The target is ADP-ribose pyrophosphatase YjhB from Kitasatospora, a member of the NUDIX family, whose enzymes typically cleave nucleoside diphosphates linked to another group. The binder is a nanobody. Residues are numbered sequentially along each chain, not by an antibody scheme.

Target sequence: MHPNPLMPNPPARRVGGVVIAFNEAGDVLMVDPNYKDGWILPGGSAEKDEAPNEAAARHLLIETGLVLDLWELVAVDYAPVGEYPEGLNFVFNGGILKARQVDRIKTGEHLNGHRFVPMTELHEYAQPYQRQRIGQAWEARRDGKGLPLLIKGEPVG

Starting binder sequence: QVQLVESGGGLVQPGGSLRLSCAASGFTSIPSQTNWYRQVPGQGLEWVTSIFSGGSIVYADSVKGRFTVSRDNPKSTVSLQMNSLKPEDTGVYYCMALSGASSGKEHWGQGTQVTVSS

The starting design sits against a target helix (N53 to I62) and the loops on either side of it. In the binder's CDR3, L98 rests on V67, L68 and D69 of the target, with M96 also against V67. In CDR2, F52 lies over E54, A57 and R58, while S53, G54 and S56 hydrogen-bond to the acidic residues E54 and E50. S32, in CDR1, hydrogen-bonds to D69, and framework residue W47 touches L61.

Every verdict on binding below comes from a computed estimate of the interface, and the structures are models too; nothing here has been measured.

## N35Y

What happens when N35, a CDR1 residue that only grazes the target's V67, becomes a tyrosine? The variant is predicted to bind far more weakly, so the starting design stays the reference. Y35 does reach both L61 and V67, and the side chain of Q33 gains a hydrogen bond to the backbone of L68, but L98 loses its contact with L68. The likely problem is size: a bulky ring may not fit here without disturbing its neighbors.

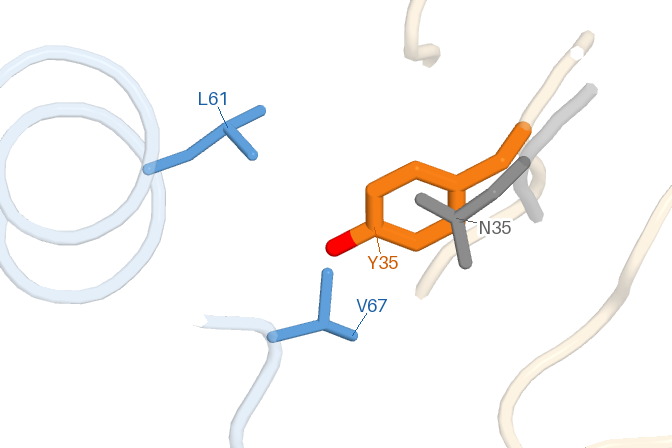
N35Y in close-up, with the old side chain gray, the new one orange and target residues L61 and V67 blue. Only one of the repeated predictions is pictured each time, with dashes for its possible hydrogen bonds; only those that persist from model to model count as bonds in the text.

## N35W

Does tryptophan, a larger and less polar ring, suit the same position, where N35 has only its light touch on V67? Predicted affinity is again far lower, and the reference is unchanged. The model cannot place this complex with confidence, so there are no contacts to interpret. Excess bulk is a reasonable suspect, as it is for tyrosine.

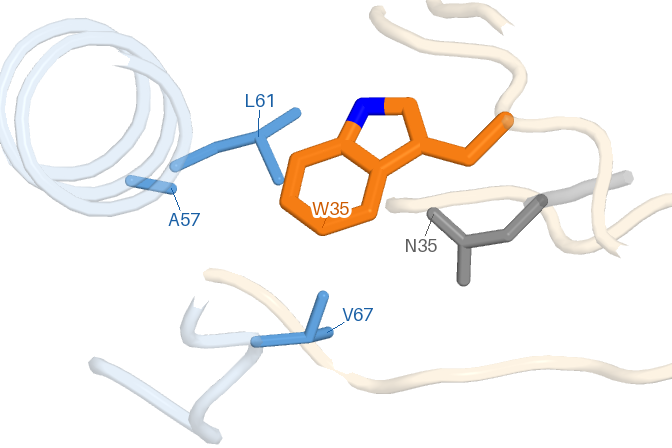
N35W in close-up, with target residues A57, L61 and V67.

## S103G

S103 lies in CDR3 and makes no steady contact with the target. Does removing its side chain matter? Hardly: the variant is predicted to bind about as tightly as the reference, which is kept. G103 merely brushes W71 of the target. With so little contact before or after, a near-tie is unsurprising.

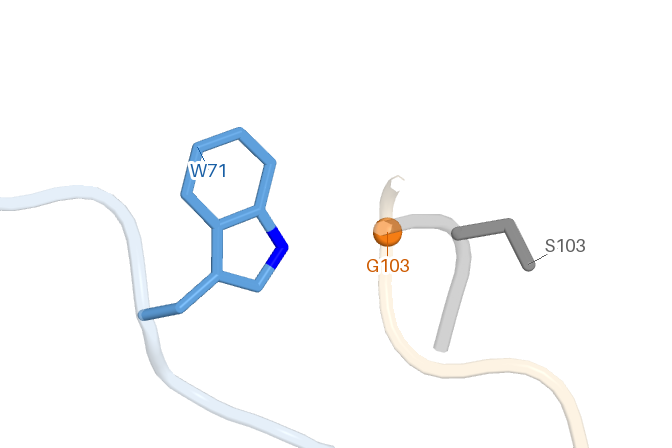
S103G in close-up, with target residue W71.

## S32R

S32, in CDR1, hydrogen-bonds to the target's D69. What if a long, positively charged arginine takes its place? This variant is predicted to bind more tightly, and it becomes the new reference. R32 forms a salt bridge with D69 and lies against W71, while N35 now rests on V67. Opposite charges attract, which probably helps beside an aspartate.

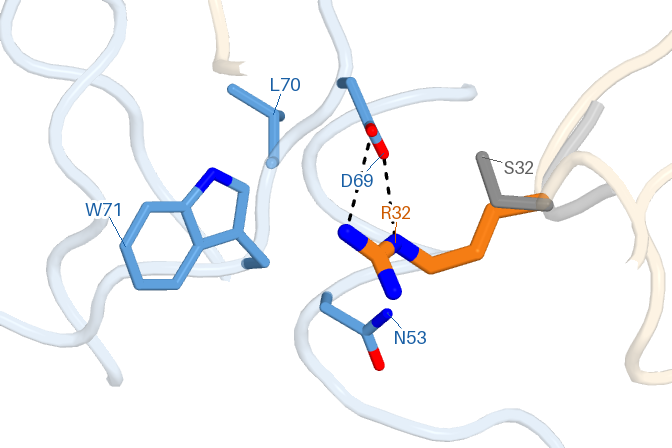
S32R in close-up, with target residues N53, D69, L70 and W71.

## Q33A

Next door in CDR1, Q33 rests on V67. Can alanine do the same job? Predicted affinity drops sharply, and the reference with R32 is retained. A33 scarcely reaches V67, and F52 loses its contact with E54. The simplest inference is that alanine is too short to fill the space glutamine occupied.

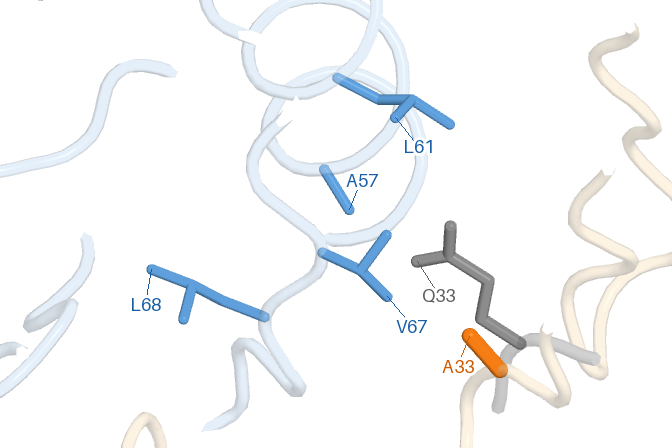
Q33A in close-up, with target residues A57, L61, V67 and L68.

## G54S

G54, in CDR2, uses its backbone to hydrogen-bond to the target's E54. Would a serine, with a hydroxyl of its own, hold that glutamate better? The variant is predicted to bind more weakly, so the change is dropped. S54 still hydrogen-bonds to E54, but S56 loses its hydrogen bond to E50, and the binder's E106 loses its salt bridge with R104. Even a small added side chain may unsettle the polar contacts around it.

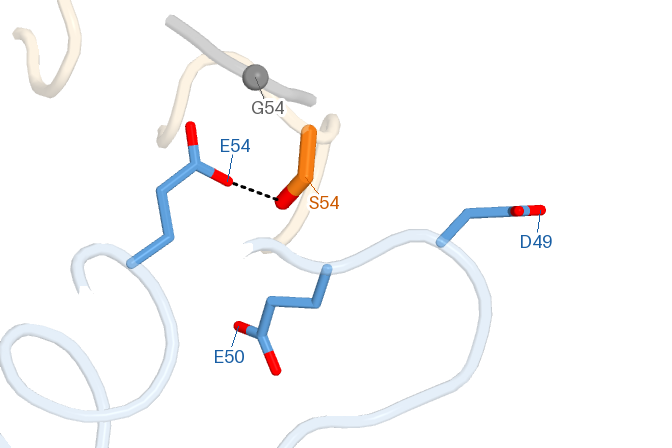
G54S in close-up, with target residues D49, E50 and E54.

## S56K

Also in CDR2, S56 hydrogen-bonds to E50, in a stretch of the target rich in glutamates. What does a lysine do there? It is predicted to make the nanobody bind more tightly, and the variant, carrying both R32 and K56, is the new reference. K56 forms a salt bridge with E47 and lies along E47, E50 and R58. A positive charge among acidic residues is the likely benefit.

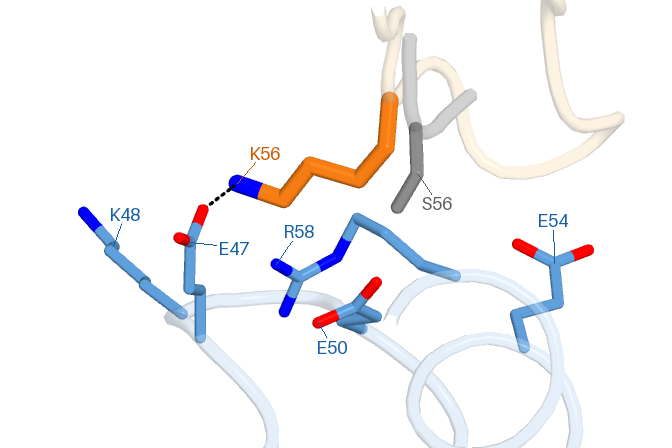
S56K in close-up, with target residues E47, K48, E50, E54 and R58.

## R32T

With K56 in place, how much does R32 still contribute through its salt bridge with D69? Swapping it for threonine leaves predicted affinity about where it was, and the reference keeps its arginine. T32 gives up the salt bridge and sits against E54 instead. The contacts don't show how the shorter residue keeps pace, but the result suggests that a charge here is helpful rather than essential.

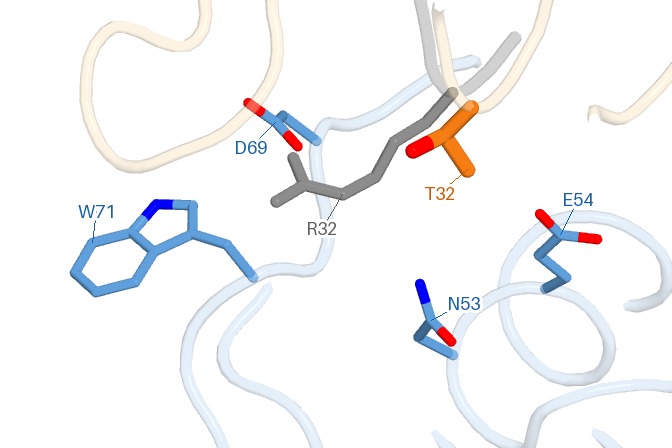
R32T in close-up, with target residues N53, E54, D69 and W71.

## F52L

F52, at the center of CDR2, covers A57 and R58 on the target helix. Is leucine, also greasy but without the ring, an adequate stand-in? Apparently not: this variant is predicted to bind more weakly and is set aside. L52 touches only R58, and the salt bridge from R32 to D69 disappears along with the hydrogen bonds from S53 and G54 to E54. Leucine's smaller surface probably covers the helix less well.

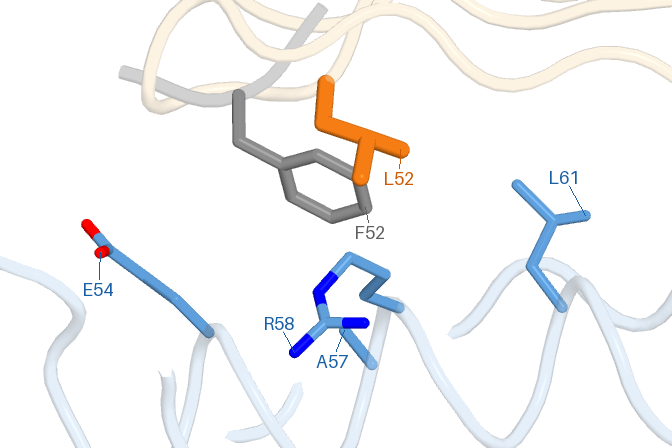
F52L in close-up, with target residues E54, A57, R58 and L61.

## L98D

In CDR3, L98 spans V67, L68 and D69. What if it becomes an aspartate? Predicted affinity falls steeply, and the reference stands. D98 has only faint contact with the same three residues. A negative charge is a poor match for two greasy side chains and another aspartate.

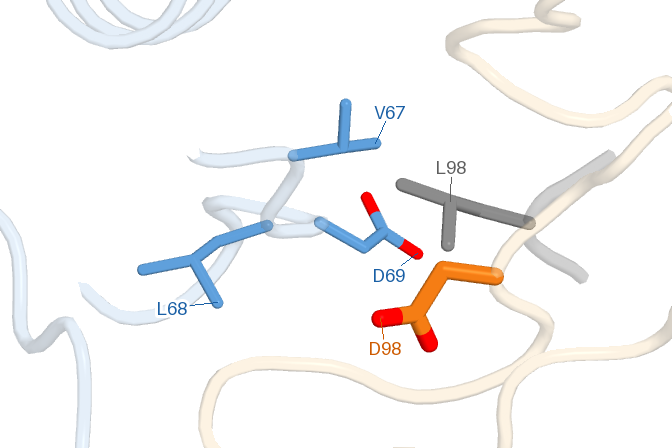
L98D in close-up, with target residues V67, L68 and D69.

## S102N

S102, further along CDR3, touches the target's W71. Does the larger, still polar asparagine change much? The variant comes out level with the reference in predicted binding, and the serine is kept. N102 touches W71 just as the serine did, which fits the lack of any real difference.

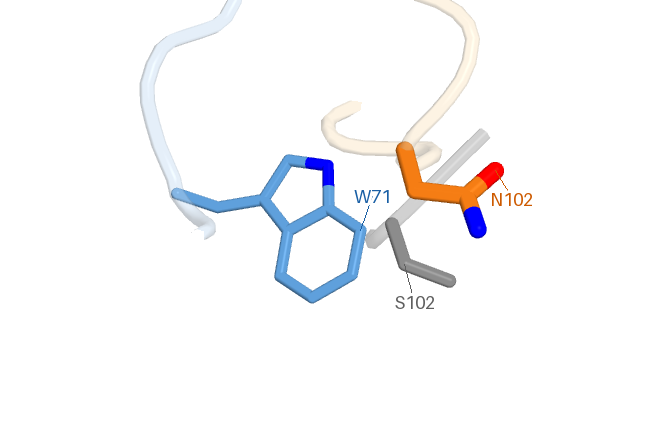
S102N in close-up, with target residue W71.

## S103G, on the newer background

The swap of S103 for glycine now returns with R32 and K56 present. S103 still has no steady contact with the target, so does the background matter? This time the variant is predicted to bind more tightly, and it becomes the reference. The backbone of G103 hydrogen-bonds to the backbone of D69. Nearby, the backbone of G100 hydrogen-bonds to W71, S102 to E72, and R32 again lies against W71, although V58 loses contact with I62. Glycine's flexibility may let the loop settle closer, though that alone doesn't explain why the same change was neutral earlier.

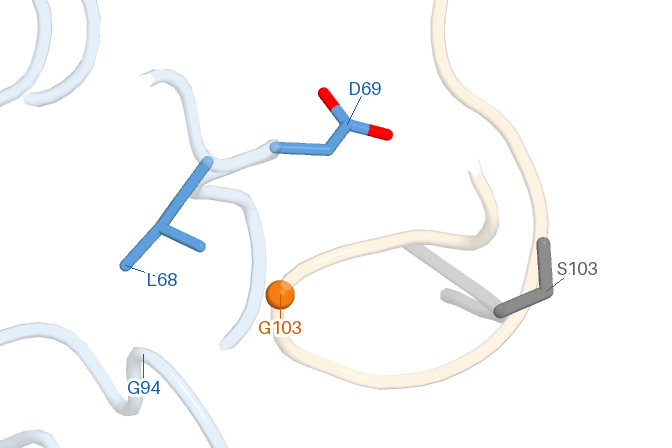
S103G in close-up, with the old binder laid onto the new pose and target residues L68, D69 and G94.

## S99A

S99, in CDR3, just grazes D69. Is its hydroxyl dispensable? The alanine variant is predicted to bind more weakly, so S99 stays. A99 has no steady contact with the target, and the larger losses are elsewhere: R32 leaves W71, and the hydrogen bonds from G100 to W71 and from S102 to E72 vanish. Losing one polar group may disturb the loop, but the contacts at position 99 itself explain little.

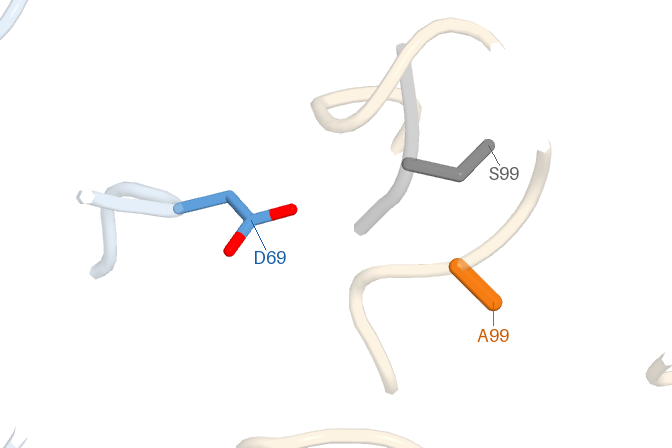
S99A in close-up, with target residue D69.

## F52Y

F52 again covers A57 and R58. Tyrosine keeps the ring and adds a hydroxyl, so is it a safer swap than leucine? Predicted affinity is in fact far lower, and the phenylalanine remains. Y52 keeps A57 but loses R58, while K56 loses its salt bridge with E47 and G54 its backbone hydrogen bond to E54. The added polar group seems unwelcome here, where the ring alone does well.

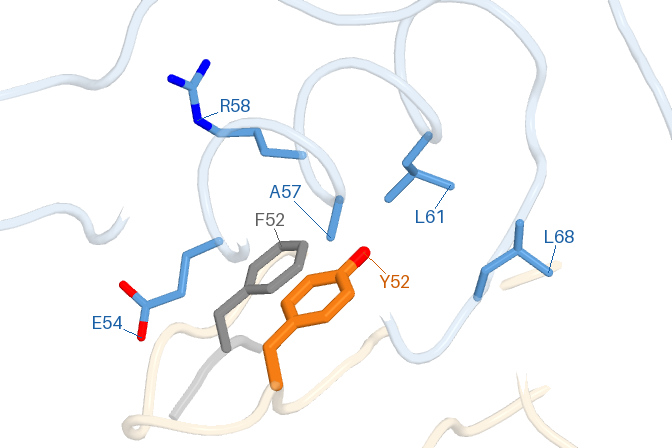
F52Y in close-up, with target residues E54, A57, R58, L61 and L68.

## S102Q

In the current reference, S102 hydrogen-bonds to E72 and N93 and rests against N93. Can the longer glutamine improve on that? It is predicted to bind more weakly, and the serine is kept. Q102 holds both hydrogen bonds and adds contact with W71, but R32 leaves W71 and the G100 backbone loses its hydrogen bond there. The extra length may crowd its neighbors around W71.

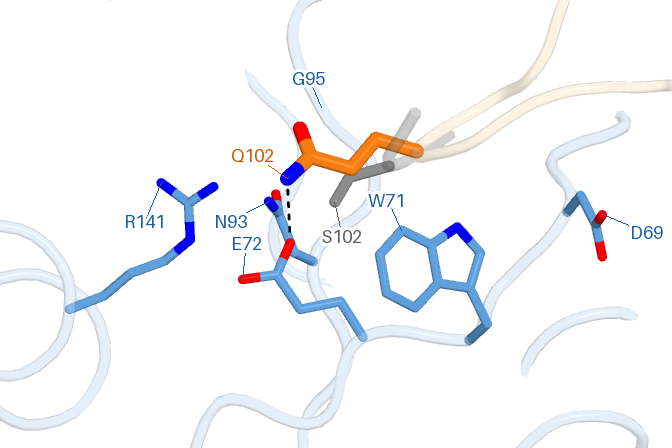
S102Q in close-up, with target residues D69, W71, E72, N93, G95 and R141.

## G100L

The backbone of G100, in CDR3, hydrogen-bonds to W71. Does a greasy leucine add useful contact? The variant is predicted to bind more weakly, leaving the reference as it was. L100 only skims D69, and the hydrogen bond to W71 is gone, as are the contacts from R32 to W71 and from S102 to E72 and N93. Leucine's bulk probably keeps the loop from its earlier approach.

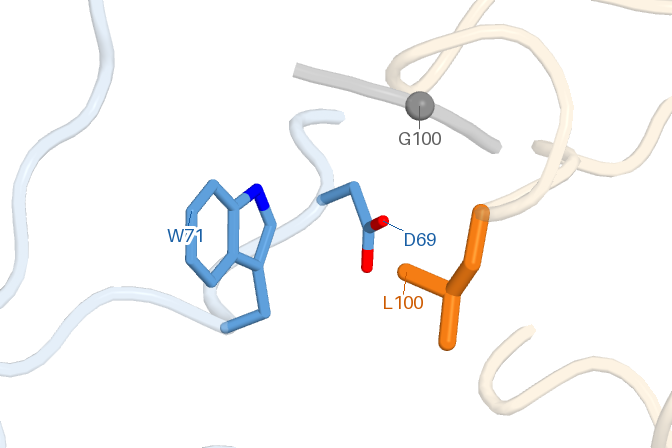
G100L in close-up, with target residues D69 and W71.

## The final design

The best design carries S32R, S56K and S103G, and is predicted to bind far more tightly than the starting nanobody.

Final binder sequence: QVQLVESGGGLVQPGGSLRLSCAASGFTSIPRQTNWYRQVPGQGLEWVTSIFSGGKIVYADSVKGRFTVSRDNPKSTVSLQMNSLKPEDTGVYYCMALSGASGGKEHWGQGTQVTVSS

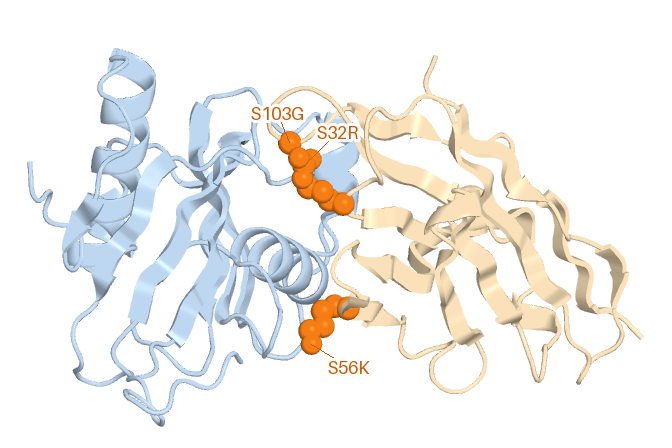
The whole final complex, with the target pale blue, the binder pale orange and the side chains that differ from the start as orange spheres.

## What this target wants from a binder

The predictions favor a greasy core edged with positive charge. At position 52, a plain phenylalanine over A57 and R58 does better than leucine or tyrosine. At 98, leucine suits V67 and L68, and a negative charge should be avoided. Glutamine at 33 and asparagine at 35 both rest on V67: alanine is too little at the first, and large rings are too much at the second.

Around that core the target is acidic. Lysine at 56 suits E47 and E50. Arginine at 32 can pair with D69, but threonine does about as well once K56 is present, so that position is more forgiving.

The CDR3 loop near W71 favors small residues: glycine at 100, serine at 99, and serine at 102, where asparagine is tolerated but glutamine is not. Glycine at 103 helps only in the later background, so its value seems to depend on its surroundings. Glycine is also preferred at 54, where its backbone meets E54. Across these trials, new contacts made by a bulkier side chain often fail to repay those lost around it.